The target is a PIN domain-containing protein from Ignavibacteriota.

Target sequence: MNQKTIPRFLIETDVLADHLITDSKTESYLIKLMKSGICFTSVLNASELFLLTDSQLELQRVNDVLYSIKVLGIHARYSLSVPKYKNRFNNLRDTLFYILADLNKLTIVSLKPDRFNNINVNSYHPEFIISQVF

Starting minibinder sequence: MTKEEIAKKAIELLKKEGRYTEEVRKLVIALFVEISDDLDTFLEYVKQLRPMENRGDVKAMVEFLEELLEVAKAQQ

Backbone model:
């Protein structure tokens, strides 16, 4: 997985949301993943986090976590890949998220990784990645 | 562990520890995953827990988890 390359992770919104409810004195899954490789998320995930906020304090916390990782846009060309995955995922949101991972060669990290099981993209729970022996 | 067993253990451990420890968090998050049919539902549970955790309100968190235990029972 990582002999001569640094792992590159695409972090699903559930892992980011878990970070927001992790005690500040405890390392969340996100923090441990950031020590293991380069962490990305997408504008879809960022938008989902912002929709959860109800206060300026919460908004600032979301801004802080997003500043600490790499937020990718959804490129117009990704729509060209949507037909490949017709009926593979429950909705367009999951399809675009998967396409982002596939086209950018990212490993998906989610609390429910089976949503994204497919031949081209690995999808793991954070505990699996964190437990890897090097 | 079943979703009902996860909920019971999370409640028990939260009461015992008296705070939202890493071990409690792992059980709570596992429970949210198990009882949620989709991402939106999972995120709604996070949104509800977040202010309770922020203010350290163990009583509120226990009451919330007891409600989710009933959700878990109803789904089985």
């Amino acid at each position: 997985m990582n002999q001569k390359t640094i792992p590159r992770f695409l972090i699903e919104t559930d892992v980011l949301a878990d970070h927001l409810i992790t005690d500040s004195k405890t390392e969340s899954y996100l923090i441990k993943l950031m020590k293991s490789g380069i962490c990305f998320t997408s504008v879809l995930n960022a938008s989902e986090l912002f929709l959860l906020t109800d206060s300026q304090l919460e908004l600032q916390r979301v801004n802080d976590v997003l500043y600490s990782i790499k937020v990718l846009g959804i490129h117009a060309r990704y729509s060209l890949s949507v037909p490949k995955y017709k009926n593979r995922f429950n909705n367009l949101r999951d399809t675009l998220f998967y396409i982002l991972a596939d086209l950018n060669k990212l490993t998906i990290v989610s609390l429910k990784p089976d949503r994204f099981n497919n031949i081209n993209v690995n999808s793991y729970h954070p505990e699996f990645i964190i437990s890897q022996v090097f | 562990m079943t979703k009902e067993e996860i909920a019971k253990k999370a409640i028990e451990l939260l009461k015992k520890e008296g705070r939202y420890t890493e071990e409690v968090r792992k059980l709570v998050i596992a429970l949210f995953v198990e009882i949620s049919d989709d991402l939106d539902t999972f995120l709604e549970y996070v949104k509800q827990l977040r202010p309770m955790e922020n203010r350290g309100d163990v009583k509120a968190m226990v009451e919330f988890l007891e409600e989710l235990l009933e959700v878990a029972k109803a789904q089985q």

All structures and outcomes here are predictions from a computer model, and none has been tested by experiment.

The first round changes S to F at position 36, in a loop of the binder, and the model expects binding to fall sharply. S36 only grazes the target's K112, yet with F in its place the binder can no longer be positioned on the target with confidence. So faint a contact does not explain the loss, although the loop may need a small or polar side chain. The starting design remains the baseline, the design to beat.

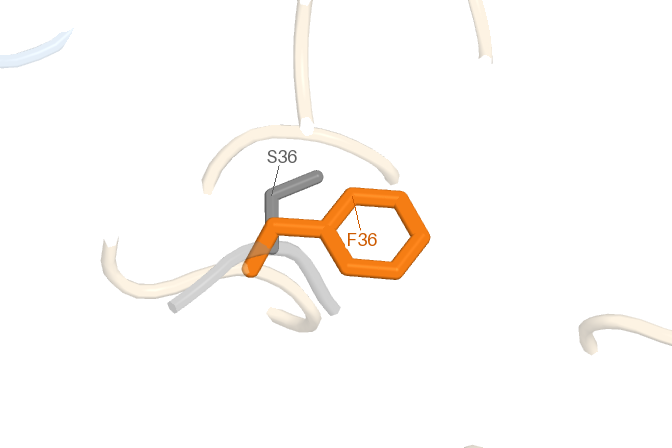
S to F at binder position 36, with the old side chain gray and the new one orange; target residues, blue in other close-ups, are too distant to be drawn. Here and below, any dashes link polar atoms that lie close in one sampled model; a bond that most other predictions lack is treated as absent in the text.

With V to L at position 46, in the binder's helix 3, one would expect much weaker binding than the baseline offers. V46 rests against the target's A17 and I21, whereas the L variant yields no reliable arrangement of the complex. Both side chains are hydrophobic, so the likely difficulty is fitting the longer one into a confined space. V46 stays.

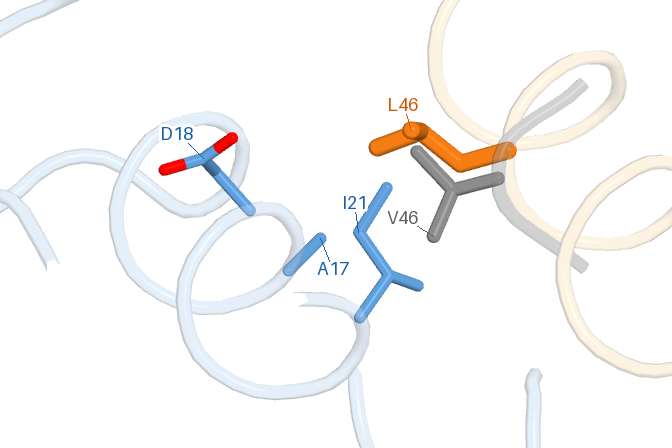
V to L at binder position 46, beside target residues A17, D18 and I21.

For E to D at position 22, in helix 2, predicted affinity improves over the baseline. E22 touches the target's T26 and forms a salt bridge with its K32. D22, shorter by a methylene group, keeps the charge and the T26 contact but gives up the bridge. The contacts alone do not account for the gain; perhaps a less flexible side chain costs less to hold in place. D22 joins the baseline.

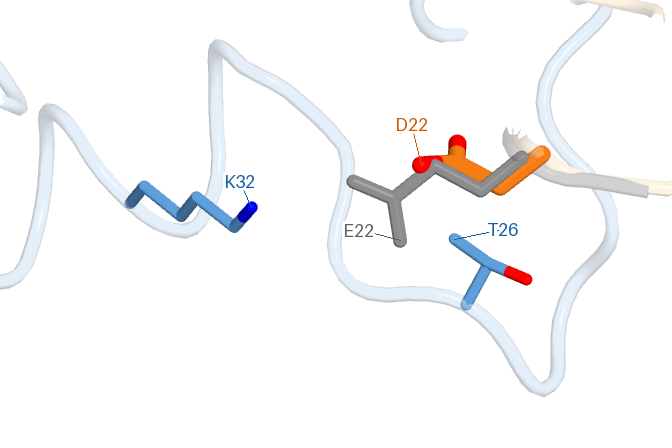
E to D at binder position 22, with target residues T26 and K32.

Think of R to L at position 50, in helix 3, as a large upgrade to predicted binding. R50 lies against the target's I21 and E58 and pairs its charge with E58. L50 loses that salt bridge, but keeps both neighbors and adds the target's L20. Farther along the helix, the binder's E53 gains a salt bridge to target R61, while its N54 meets target L57 and hydrogen bonds to E58.

The hydrophobic surface of L20 and I21 probably suits a compact nonpolar side chain better than a long charged one, which is costly to withdraw from water. The neighbors' new contacts may contribute as well. L50 is carried forward.

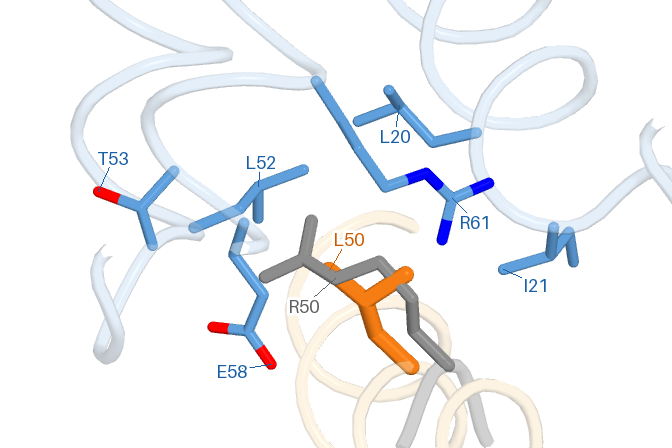
R to L at binder position 50, among target residues L20, I21, L52, T53, E58 and R61.

The next round tries N to Y at position 54, also in helix 3, and modelled binding drops. N54 touches the target's L57 and hydrogen bonds to its E58 and R61, whereas Y54 merely leans on R61. A small amide can donate and accept hydrogen bonds at once, and the aromatic ring apparently cannot place its hydroxyl to do the same work. The baseline keeps N54.

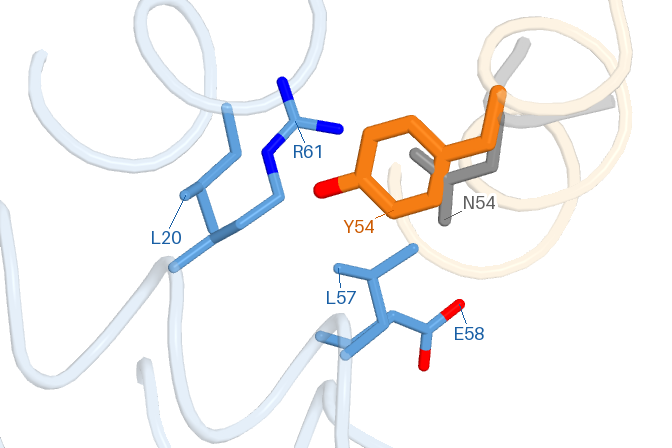
N to Y at binder position 54, near target residues L20, L57, E58 and R61.

For D to G at position 22, the model expects binding to fall. The packing of D22 against the target's T26 gives way to a backbone hydrogen bond with the same residue. That bond seems too little to repay the loss of the acidic side chain, and the flexibility of G may also loosen helix 2. The replacement is set aside.

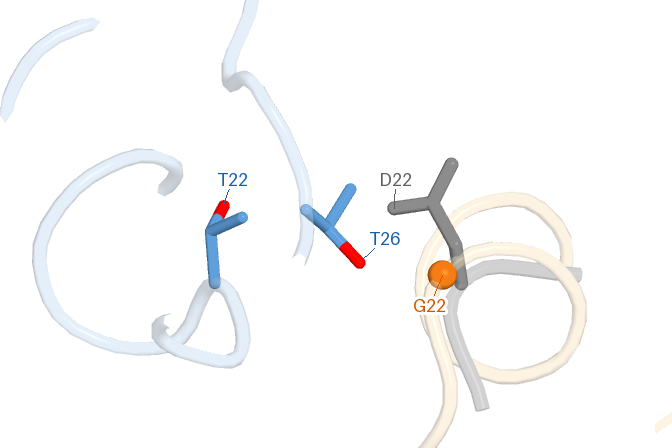
D to G at binder position 22, with target residues T22 and T26.

One would expect the variant with L to F at position 39, in helix 3, to bind far more weakly than the baseline. L39 contacts the target's D14, and F39 extends this to T13, E48 and R93, while the binder's N54 loses its hydrogen bond to target E58. Touching more of the target need not help: the ring may crowd polar groups that it cannot satisfy and shift the helix. L39 is retained.

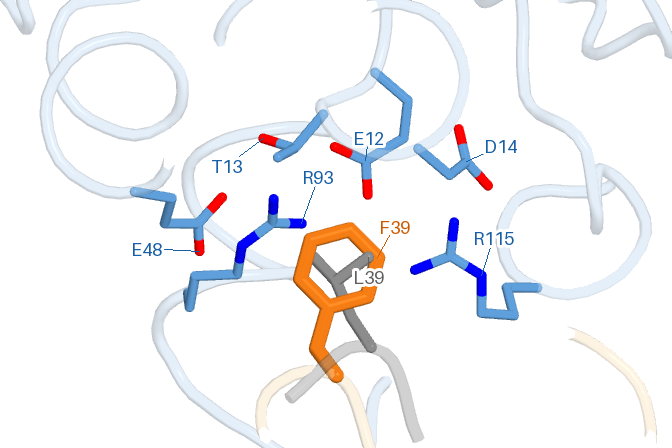
L to F at binder position 39, among target residues E12, T13, D14, E48, R93 and R115.

After R to K at position 25, in helix 2, predicted affinity is diminished relative to the baseline. Both side chains form a salt bridge with the target's D18, and both touch and hydrogen bond to its T22, so the contacts leave the difference unexplained. The broad, flat guanidinium group of R may simply make these interactions with better geometry. R25 stays.

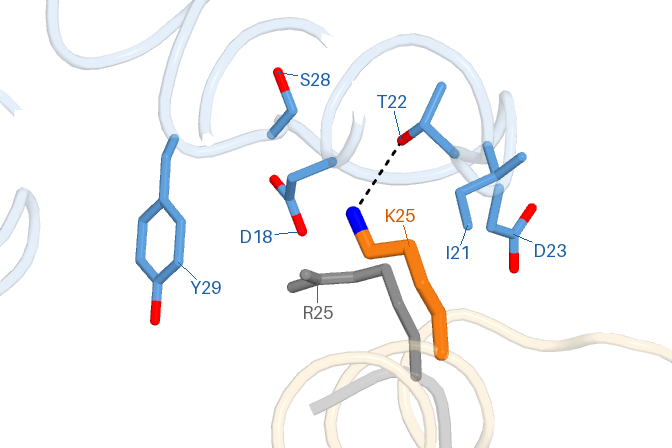
R to K at binder position 25, with target residues including D18, I21, T22 and D23.

Think of K to I at position 47, in helix 3, as a severe downgrade to predicted binding. K47 lies along the target's L52, but with I the model cannot settle on a placement for the binder. K offers a flexible hydrocarbon stem ending in a charge, a combination that the short, branched I lacks and that this site may need. The baseline is unchanged.

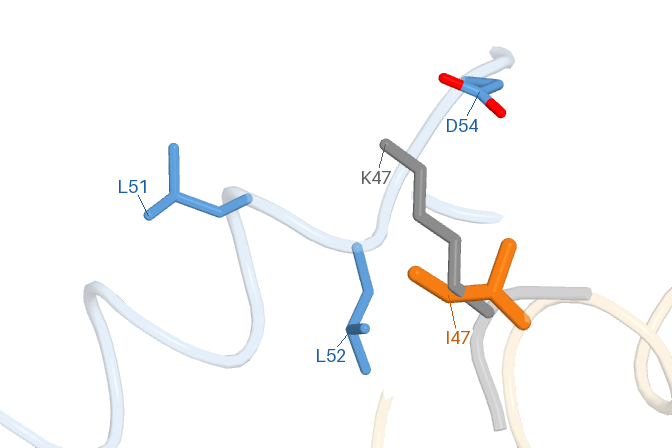
K to I at binder position 47, beside target residues L51, L52 and D54.

Another round tries K to M at position 47, and binding drops steeply, according to the model. M47 keeps the contact with target L52 and also reaches T53 and E58. Meanwhile the binder's E53 loses its salt bridge to target R61, and its N54 loses the hydrogen bond to E58.

Since M is also long and flexible, the missing charge is the likelier cause. The target's acidic D54 and E58 are nearby, and K47 pairs with D54 in the starting design, though not in the present baseline. K47 is kept.

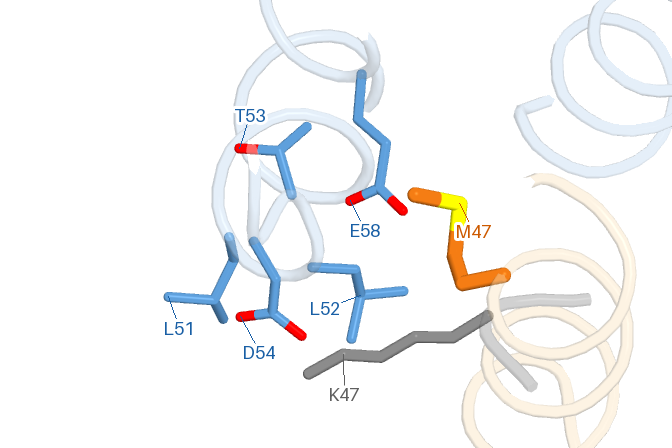
K to M at binder position 47, with target residues L51, L52, T53, D54 and E58.

For D to H at position 22, the model expects a large fall in binding. H22 touches the target's T26 just as D22 does, so no lost contact explains the result. As with G, the negative charge is gone, and here a bulky ring takes its place, which may compound the cost. D22 remains.

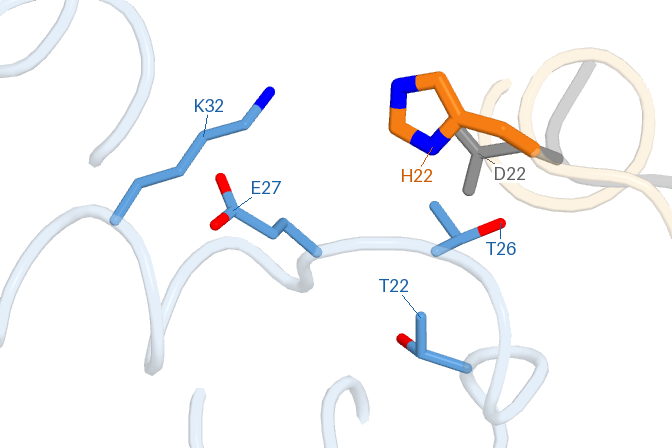
D to H at binder position 22, near target residues T22, T26, E27 and K32.

With F to N at position 42, in helix 3, one would expect weaker binding than the baseline's. F42 lies against the target's D14 and L111, while N42 makes no lasting contact with the target. The hydrogen bond from binder N54 to target E58 also disappears. A small polar amide presumably leaves empty the space that the ring fills beside L111. The replacement is not kept.

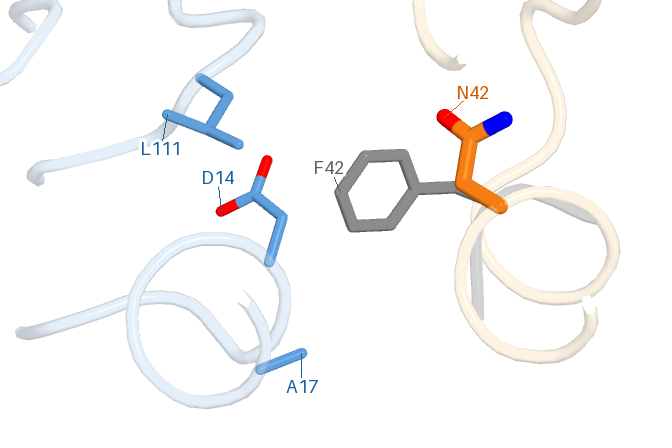
F to N at binder position 42, with target residues D14, A17 and L111.

For D to K at position 22, predicted affinity is greatly diminished. The contact with the target's T26 again survives, which suggests that charge matters more here than packing. Both D and E are acidic, and G, H and K each give up that charge and fare worse than D. A positive side chain may also be repelled by the target's K32. The baseline keeps D22.

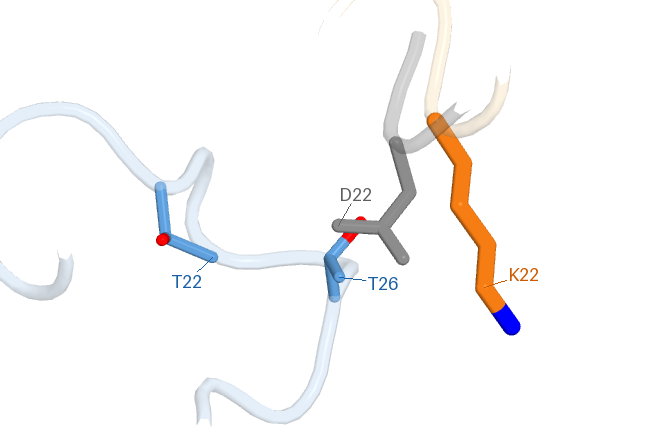
D to K at binder position 22, beside target residues T22 and T26.

Think of E to V at position 53, in helix 3, as an upgrade to modelled binding. E53 has mixed surroundings, forming a salt bridge with the target's R61 but sitting close to the like charge of its D23. V53 sheds both interactions and settles against the target's I21, which the binder's loop residue Y20 now touches too. Relief from repulsion and fuller cover of I21 plausibly outweigh the lost bridge. V53 enters the baseline.

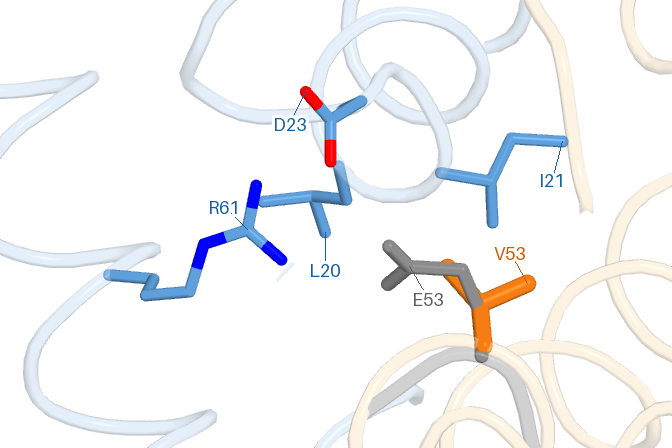
E to V at binder position 53, among target residues L20, I21, D23 and R61.

The following round tries V to F at position 46, and computed binding drops heavily. In this baseline V46 touches only the target's A17. F46 also reaches its L20, I21 and L52, and the binder's R25 comes against I21. However, packing is lost between binder Y20 and target I21, binder I29 and target D18, and binder L39 and target D14. Taken with the earlier L variant, this suggests that extra bulk here wedges the surfaces apart. V46 stays.

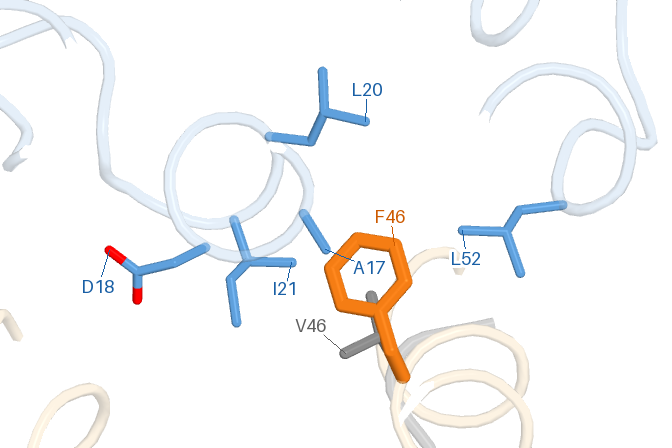
V to F at binder position 46, with target residues A17, D18, L20, I21 and L52.

For K to L at position 47, the model expects binding to fall far below the baseline. L47 holds the contact with target L52 and adds E58, while the binder's N54 parts from target L57. I, M and L differ in shape yet all fare badly, strengthening the inference that this acidic neighborhood favors a positive charge. K47 is retained.

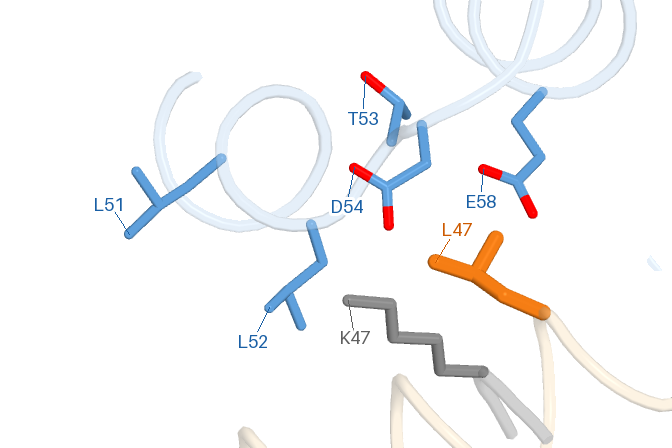
K to L at binder position 47, near target residues L51, L52, T53, D54 and E58.

One would expect the variant with L to G at position 39 to bind more weakly than the baseline. L39 touches the target's D14, whereas G39 has no stable partner on the target. The binder's Y20 and N54 also lose their packing against target I21 and L57, respectively. G may both leave a gap and destabilize the helix, and since F is worse than L too, the site appears to favor a side chain of middle size. L39 remains.

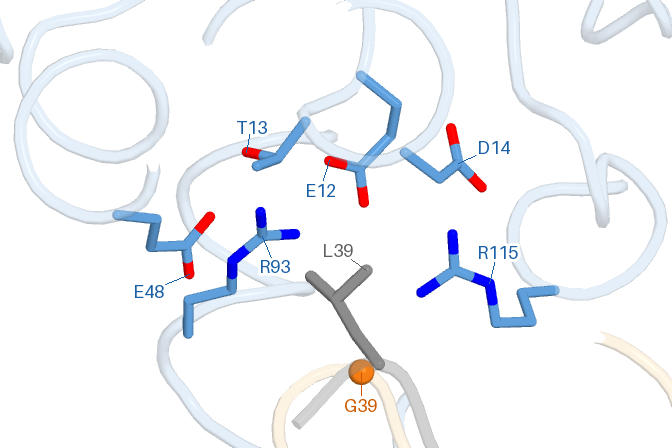
L to G at binder position 39, among target residues E12, T13, D14, E48, R93 and R115.

The best design overall combines E to D at position 22, R to L at position 50 and E to V at position 53. It is predicted to bind far better than the starting design, and its interface is modelled with confidence.

Final sequence: MTKEEIAKKAIELLKKEGRYTDEVRKLVIALFVEISDDLDTFLEYVKQLLPMVNRGDVKAMVEFLEELLEVAKAQQ

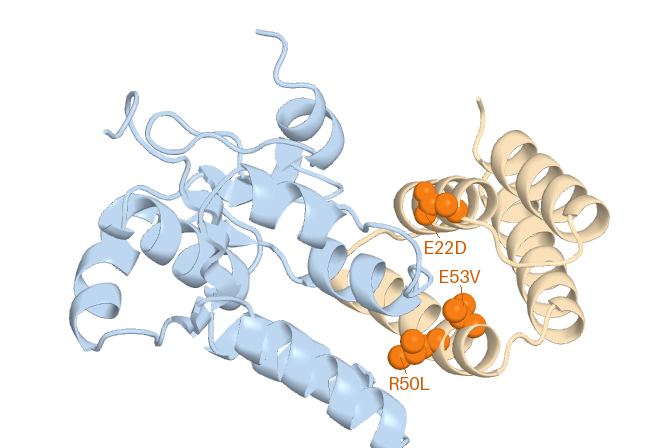
The whole final complex, with the target pale blue, the binder pale orange and the side chains that differ from the start as orange spheres.

For this target, the predictions favor a closely fitted hydrophobic center. The binder's L50 and V53, joined by Y20, I29 and L49, gather around the target's I21, and at positions 50 and 53 nonpolar packing is preferred even at the price of a salt bridge. Binder position 46 does best with the small V opposite target A17, position 42 with the ring of F beside target L111, and position 39 with the medium-sized L against target D14.

Around that center, the predictions favor particular polar side chains on the binder: a short acid at 22, R at 25 facing the target's D18 and T22, K at 47 beside its L52, and N at 54 to hydrogen bond with its E58 and R61. The binder's K26, V33 and L43 also meet the target, at E127, at L111 and at T13 and L52 respectively, but their preferences are untested, as are those of Y20, I29 and L49. The changes predicted to cost most, and so the ones to avoid, are added bulk at 36, 39 or 46, a hydrophobic replacement for K47, and H or K at 22.